Q: What is the target here, and what does the starting binder look like?

A: The target is gamma-glutamylcyclotransferase from the bacterium Turicibacter, though the sequence may cover only one domain of it. The binder is an 81-residue helical minibinder. Nobody has made or tested any binder discussed here: structures and binding effects alike are computed predictions.

Q: These are the two sequences, each numbered from its first residue.
Target sequence: MLTHQENELPIFVYGTLMLGERNYIDILHENLEHHEAASVKGELYYYRKEDYPALADGIHTVKGQLFYVKNLDKVLPPLDVIEGYIAPNHPENMYDRKILDVKTASGEIKKAYAYVINPRLIELEPNEFSLMETRCWKTFKG
Starting design: SEEEAERRAILQRFGQLAGRRDRRVGAILYMALSRYVDEHDLDLDEVEELVERMRDIIERHGLEELGRYTAAEIEALLDAQ

A model of the two together, with the target as the first chain:
């Protein structure tokens, strides 16, 4: 169950959920009130098998977007399906949904939901992941 | 509630499995099923039956076709059964 504050958090997106990307689904579009450029501290890999990015722990700046959405309790479950997030700490999670500190273009730090690769996937299939040196999905895919 | 969470988990797992090749389609199926459950106040047993009804729809239409539908259009297919 989400707390009041957690039910109002924005979503940090950095890959196929971003505006203009293939998984920017109608439930996101219908509930998106505002968005802005943002970044998180981490690392970004290309997951070759799935053809999408993977956010991991790291010390670099990973670029993305902050989505401010209404009806978060209706928006998150279909995103969980897209990202393969089953439940907290579930061993079969592809991505984990976490709350991260996200830096806005103005330099403000905000808490936001983000989907972070389950490190087990990298451990099991290391040849499927390659470093995105730009740390930016939009730049990587061209 | 715990039962509400269990019903949601069943639908999410179905969406994840059915959409293994295209998880966007899985999310569309999840949204249609979730809306149907809420609109009809289905209990846990009825949710399990609903999943089997959706499997029949997938068999008849195919996932590729259903991926071009909105969640509302898929919900209409459930209503037409």
């Amino acid at each position: 169950m989400l707390t009041h504050q957690e039910n109002e958090l924005p979503i940090f997106v950095y890959g196929t959920l971003m505006l203009g990307e293939r998984n920017y689904i109608d439930i996101l579009h219908e509930n998106l009130e505002h968005h802005e450029a943002a970044s998180v501290k981490g690392e970004l890999y290309y997951y070759r098998k799935e053809d999408y990015p993977a956010l991991a722990d790291g010390i670099h700046t990973v670029k993305g977007q902050l989505f401010y959405v209404k009806n978060l309790d209706k928006v998150l479950p279909p995103l969980d399906v897209i990202e393969g997030y089953i439940a907290p700490n579930h061993p079969e999670n592809m991505y984990d949904r976490k709350i991260l500190d996200v830096k806005t273009a103005s330099g403000e730090i905000k808490k936001a939901y983000a989907y972070v690769i389950n490190p087990r996937l990298i451990e099991l299939e290391p040849n499927e992941f390659s470093l995105m040196e730009t740390r930016c999905w939009k730049t990587f895919k061209g | 509630s715990e039962e509400e969470a269990e019903r949601r988990a069943i639908l999410q797992r179905f969406g994840q499995l059915a959409g293994r090749r295209d998880r966007r389609v899985g999310a569309i199926l999840y949204m249609a099923l979730s809306r149907y459950v809420d609109e009809h106040d289905l209990d846990l047993d009825e949710v399990e039956e609903l999943v089997e009804r959706m499997r029949d729809i997938i068999e008849r239409h195919g996932l590729e076709e259903l991926g071009r539908y909105t969640a509302a259009e898929i919900e209409a297919l459930l209503d037409a059964q």
Where on the target does the binder sit?

A: It sits mainly on a helical stretch of the target, where P77, P78, V81 and I82 offer a greasy surface, with K74 at one end. Nearby are the target's I25 and I27, the acidic E50, Y52, and the loop residues Y85 and M94. The binder meets this patch with its first two helices. On helix 1, R8 and Q12 lie against the target's P77, Q12 also against V81, and Q16 against V81 and the backbone of Y85. On helix 2, R23 pairs with the target's E50 and Y52, R24 lies on I25, A27, Y30 and M31 cover the prolines and their neighbors, and D38 forms a salt bridge with K74.

Q: Take R13E+Q16H+L17G, all on helix 1. R13 and L17 have no steady contact with the target, while Q16 packs on the target's V81 and hydrogen-bonds to the backbone of Y85. Does this variant still hold onto the target as well as before?

A: Yes, and even better, by prediction, so it becomes the reference. H16 keeps both of the old contacts and adds the target's I86. E13 and G17 still touch nothing steadily. Histidine's flat ring may suit this partly greasy spot while still offering a hydrogen bond, but the three substitutions came together, so the gain can't be pinned on H16.

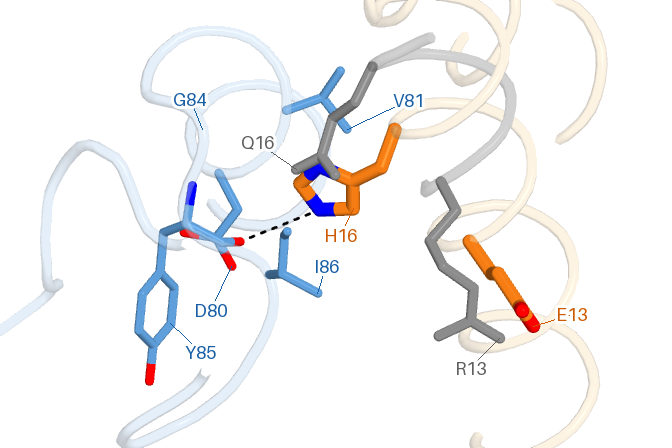
Close-up of Q16H and R13E near the target's V81, Y85 and I86, with the old side chains in gray, the new ones in orange and the target's residues in blue. In every panel, a dashed line is a polar contact in that particular model; some don't hold up in repeat predictions, and the text doesn't count them.

Q: Next, Q12R+A27I on that reference. Q12 packs on the target's P77 and hydrogen-bonds to D80; A27, on helix 2, packs on the target's P78, V81 and I82. Could I trouble you to assess whether this makes a better or a worse binder?

A: A far worse binder, according to the predictions, and the reference stays put. The model finds no placement of this variant on the target that can be trusted, so there are no new contacts to read. One possible reason is size: isoleucine is much bulkier than alanine, and A27 sits close against three target residues. Q12R could share the blame, since nothing here separates the two.

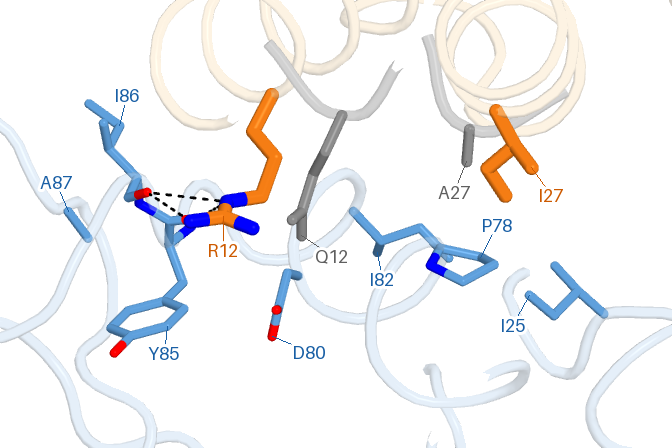
Close-up of A27I and Q12R, with the target's P78, D80 and I82 among the residues drawn.

Q: Now R23K+Y30R, both on helix 2. R23 forms a salt bridge with the target's E50, hydrogen-bonds to Y52 and to the backbone of I82, and packs on V81, I82 and M94. Y30 packs on the target's P77 and P78. Does the pair undermine what the reference already does well?

A: Yes, it is predicted to undermine it badly, and neither substitution is kept. Again the modelled position is too uncertain to give contacts. Y30R puts a charged, non-aromatic side chain where a ring lay against two prolines, which probably suits that surface poorly. Lysine keeps the positive charge at 23, but whether it could replace arginine there is not shown by this pair.

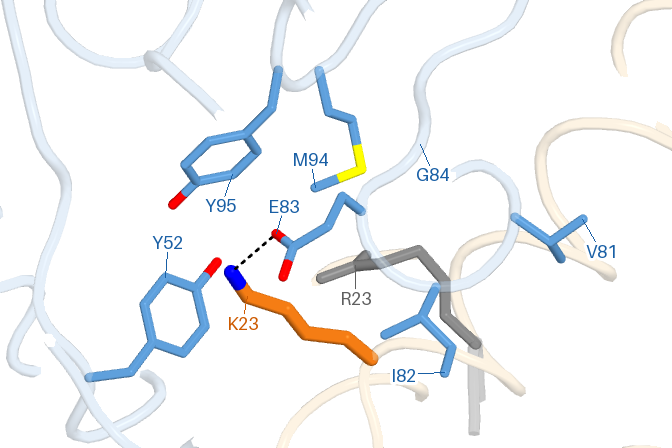
Close-up of R23K, with the target's Y52, I82, E83 and M94 among the residues drawn.

Q: What about Q12L+R35S? Q12 packs on the target's P77 and hydrogen-bonds to D80, and R35, on helix 2, forms a salt bridge with the target's E30. Should I expect a boost in binding?

A: Yes, a boost is likely on these predictions, and both substitutions enter the reference. L12 still packs on the target's P77 but gives up the bond to D80, and S35 has no steady contact. H16 gains the target's G84, while R8 loses P77 and R23 loses V81. So the variant improves despite losing two polar links. Leucine, being nonpolar, may simply be a better match for proline, though its effect isn't separated from that of R35S.

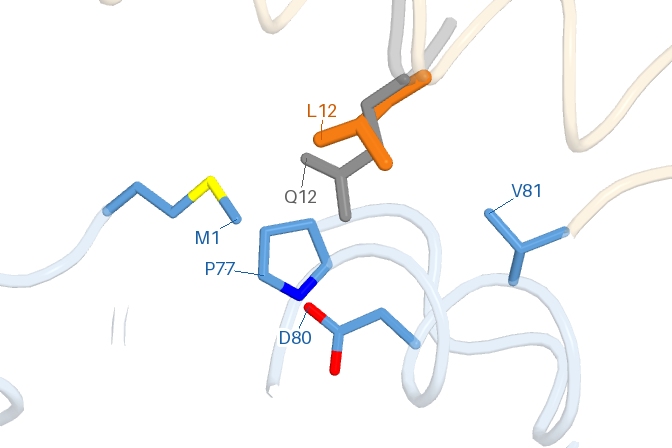
Close-up of Q12L, with the target's P77, D80 and V81 among the residues drawn.

Q: Consider R23N+Y30F. R23 has its salt bridge to the target's E50, its hydrogen bonds to Y52 and the backbone of I82, and packing on I82 and M94; Y30 lies on the target's P77 and P78. What consequence does the variant have for binding?

A: Binding becomes much weaker, as modelled, so the reference is unchanged. F30 keeps both prolines and adds the target's V81, but N23 retains only the packing on I82. The whole binder shifts: L12 loses the target's P77, and H16 loses V81 and the backbone of Y85. Asparagine has no charge to pair with E50, which points toward position 23 as the trouble, although the paired change leaves that unproven.

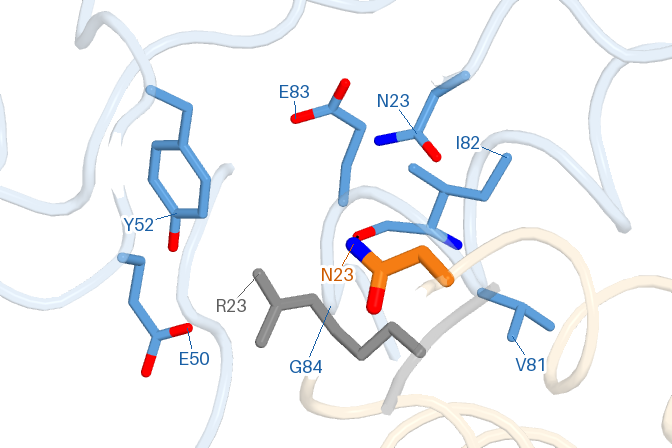
Close-up of R23N on the binder, with the target's E50, Y52 and I82 among the residues drawn.

Q: Then a single substitution, G15A on helix 1. G15 does no more than graze the target's V81. Does this variant still hold onto the target as well as before?

A: Yes, and even better, the predictions say, and G15A joins the reference. A15 now packs properly on the target's V81, and R23 regains its contact with the same valine. The small nonpolar methyl group that alanine adds is a plausible reason, since it meets a nonpolar neighbor. With nothing else changed, the predicted gain belongs to this substitution.

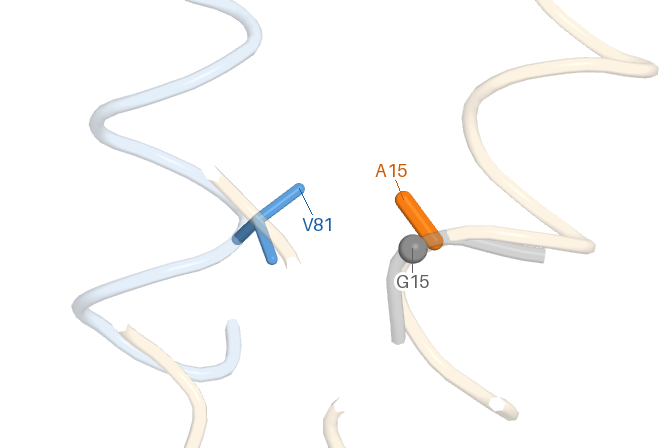
Close-up of G15A beside the target's V81.

Q: A5R+A9E+G19A comes next, all on helix 1, and none of the three original residues has a steady contact with the target. Is this a better or a worse binder?

A: A worse binder, by prediction, and the reference keeps all three original residues. R5 and E9 still touch nothing steadily, and A19 only skims the target's V81. Meanwhile L12 loses the target's P77, and both R23 and A27 lose V81. The contacts show the interface loosening but not which of the three substitutions causes it.

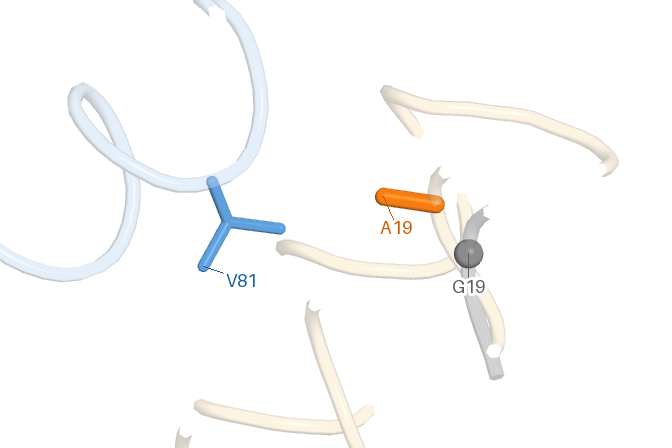
Close-up of G19A beside the target's V81.

Q: How about H16E+A27V+R60S? H16 packs on the target's V81 and I86 and hydrogen-bonds to the backbone of Y85; A27 packs on the target's P78, V81 and I82; R60, on helix 3, has no steady contact. Does this undermine what the reference does well?

A: Yes, severely, in the predictions, and nothing is carried forward. The model cannot settle on a believable placement. Valine is bulkier than alanine, so crowding at 27 is a fair suspicion, as it was for A27I. H16E also swaps a ring for a negatively charged chain, however, and the variant doesn't tell the two apart.

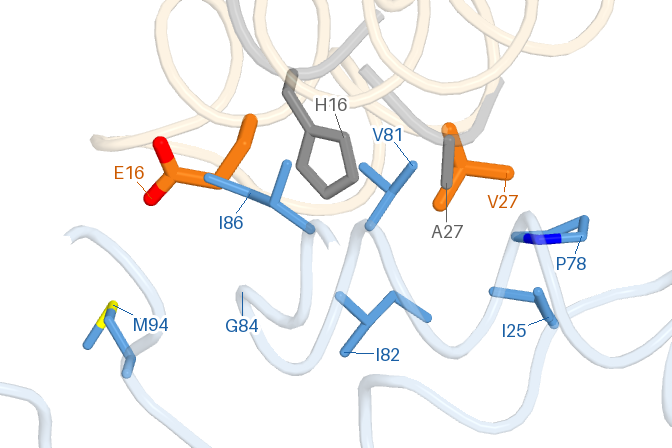
Close-up of H16E and A27V, with the target's P78, V81, I82 and I86 among the residues drawn.

Q: And R23K+G26M+A27K, all on helix 2? R23 holds the target's E50, Y52, V81, I82 and M94; G26 just brushes V81; A27 packs on P78, V81 and I82. Should I expect this to boost binding?

A: No, expect a steep decline, if the predictions hold. The reference stays as it was. Once more there is no reliable placement, so the new contacts are unknown. Methionine and lysine are both far larger than the glycine and alanine they replace, and may not fit where the helix runs close to the target. R23K adds a further doubt, and the three can't be untangled.

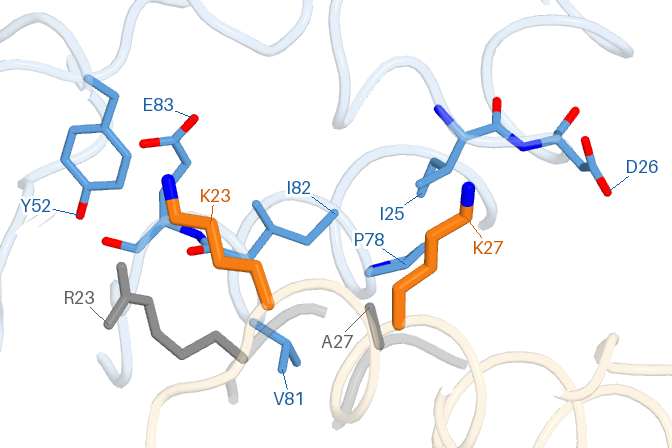
Close-up of R23K and A27K, the variant laid onto the earlier design's pose, with the target's Y52, P78, V81 and I82 among the residues drawn.

Q: What consequence does R7K on helix 1 have for binding? R7 has no steady contact with the target.

A: None; predicted binding is essentially unchanged, and R7 stays. K7 has no steady contact either. Both side chains are positively charged and sit away from the interface, so a neutral result is unsurprising.

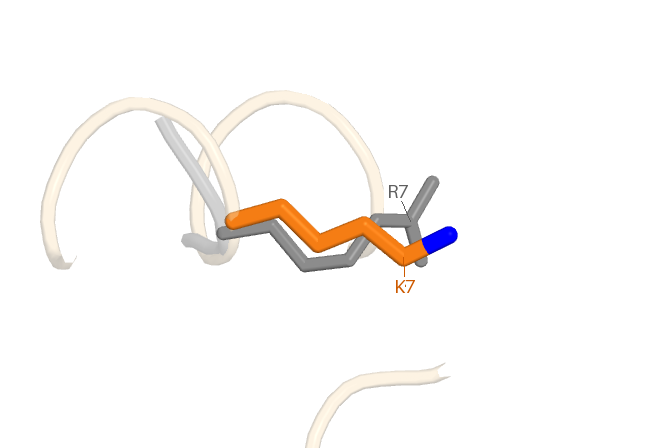
Close-up of R7K, with no target residue near enough to be drawn.

Q: Does T70S, in a loop and clear of the target, still hold on as well as before?

A: Yes, just as well, by prediction, though with no gain to carry forward. S70 also makes no steady contact. Threonine and serine are both small and polar, and the swap happens away from the target.

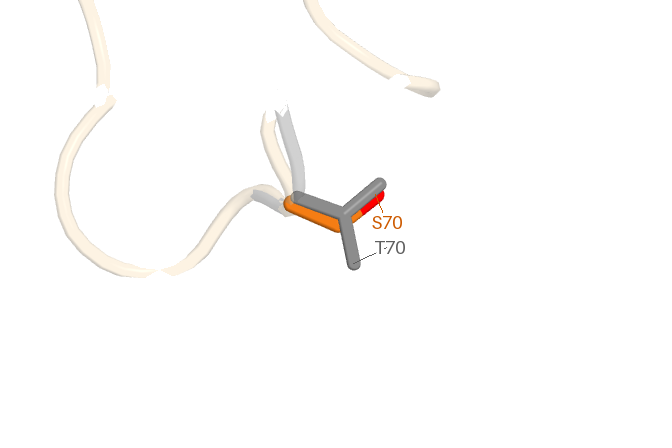
Close-up of T70S, with no target residue near enough to be drawn.

Q: Now R23L+Y30L. R23 has its salt bridge with the target's E50, its hydrogen bonds to Y52 and the backbone of I82, and packing on V81, I82 and M94; Y30 packs on the target's P77 and P78. Better or worse?

A: A far worse binder, the predictions indicate, so both original residues remain. L23 still packs on the target's I82 and M94, and L30 still covers both prolines, but A15 loses V81. What vanishes is the polar half of R23's work: leucine cannot form a salt bridge with E50 or hydrogen-bond to Y52. That is the likeliest reason, with Y30L not excluded.

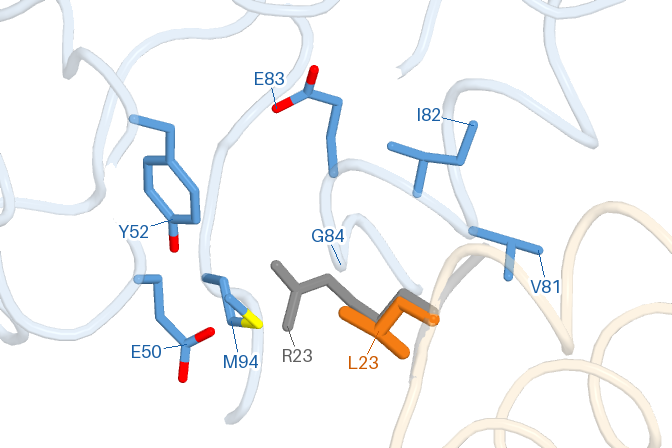
Close-up of R23L, with the target's E50, Y52, I82 and M94 among the residues drawn.

Q: Does D38E+T70S undermine the reference? D38, on helix 2, forms a salt bridge with the target's K74, and T70 touches nothing steadily.

A: No, it keeps pace in the predictions, and the reference is left alone. E38 makes the same salt bridge with the target's K74, and S70 remains free of contact. Glutamate carries the same negative charge as aspartate, which would explain why the pairing survives.

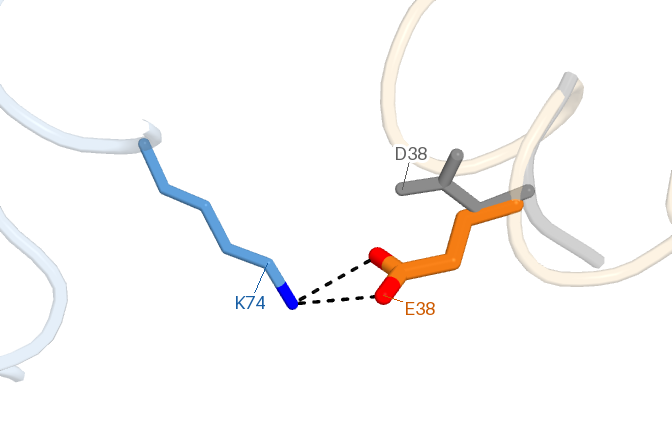
Close-up of D38E beside the target's K74.

Q: Should I expect R8Q on helix 1 to boost binding? R8 makes only marginal contact with the target's D73 and P77.

A: No, expect no change, on the modelled evidence, and R8 stays. Q8 has the same marginal contact with the same two target residues. The arginine's charge seems to contribute little here, probably because the side chain is so loosely engaged.

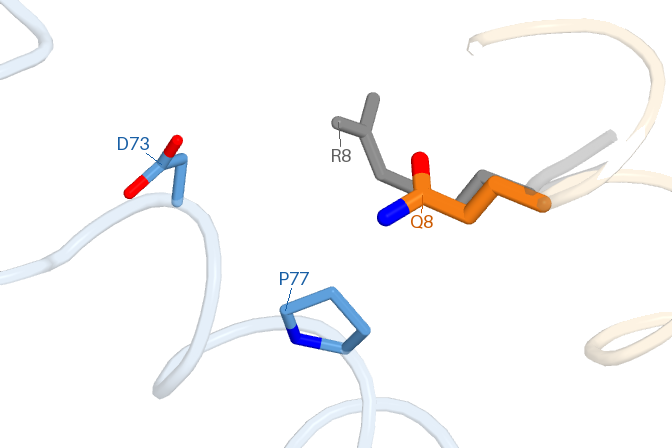
Close-up of R8Q near the target's D73 and P77.

Q: What of R8M+R23V? R8 grazes the target's D73 and P77, while R23 has its full set of contacts with E50, Y52, V81, I82 and M94.

A: Binding becomes much weaker in the predictions, and neither substitution is kept. M8 grazes only the target's P77, and V23 packs only on I82. A27 also loses the target's V81, and M31 loses I25. Valine is uncharged and cannot pair with E50, so position 23 is the likelier cause, especially as R8Q alone is neutral; R8M itself is never tried alone.

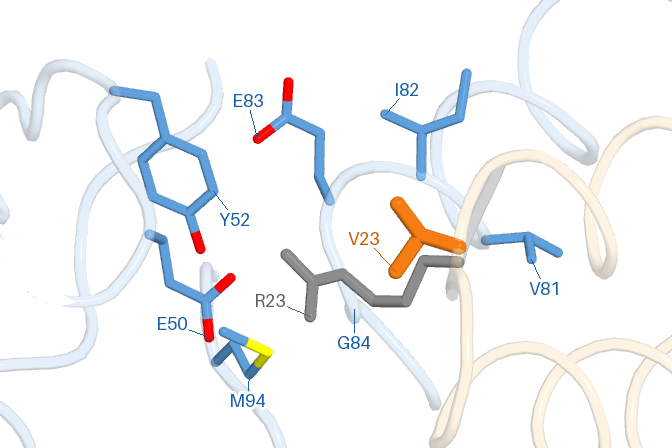
Close-up of R23V, with the target's E50, Y52, I82 and M94 among the residues drawn.

Q: And D41G, in a loop with no steady contact to the target: does that variant hold on as well as before?

A: Yes, just as well, as far as the predictions can tell, and D41 stays in the reference. G41 has no steady contact either, so the interface gives no reason for a difference.

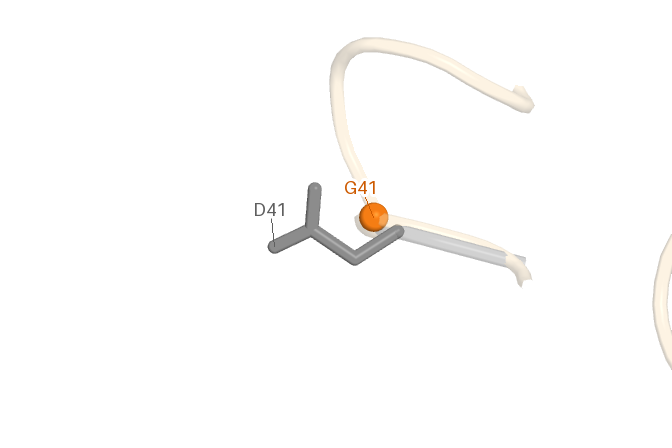
Close-up of D41G, with no target residue near enough to be drawn.

Q: Which design is the best overall, then?

A: It is the reference after G15A: the starting design plus R13E, Q16H, L17G, Q12L, R35S and G15A. It is predicted to bind far better than the start, with a confidently modelled interface.
Best design: SEEEAERRAILLEFAHGAGRRDRRVGAILYMALSSYVDEHDLDLDEVEELVERMRDIIERHGLEELGRYTAAEIEALLDAQ

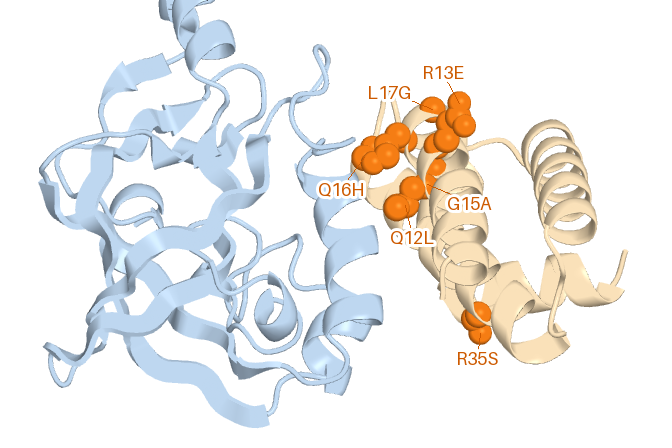
The whole final complex, target in pale blue and binder in pale orange, with the side chains that differ from the start as orange spheres.

Q: So what does this target want from a binder?

A: The predictions favor a greasy first helix. Position 12 does well with leucine against the target's P77, position 15 with alanine against V81, and position 16 with histidine, which reaches V81, I86 and the backbone of Y85. Only the alanine is proven on its own within the predictions.

On helix 2, position 23 looks like the anchor. Arginine combines a salt bridge to the target's E50, hydrogen bonds to Y52 and the backbone of I82, and packing on nearby greasy residues. Lysine, asparagine, leucine and valine all appear in variants predicted to be far worse, though always alongside other changes. Keeping arginine is the safest reading.

Position 27 seems to need something small: isoleucine, valine and lysine each appear in a variant that fares far worse, again never alone. At position 30, tyrosine covers the target's P77 and P78. Phenylalanine and leucine keep those contacts, so their poor results may owe more to the change at 23. At position 38, a negative charge facing the target's K74 is what counts, and aspartate or glutamate will do.

Q: And what should be avoided?

A: Avoid giving up the arginine at 23, and avoid bulk at 27. Be wary of changing several positions at once, even ones that don't touch the target: A5R+A9E+G19A is predicted to be worse for reasons its contacts don't isolate. Single swaps at 7, 8, 41 and 70 make no predicted difference, so they offer little to gain at the interface.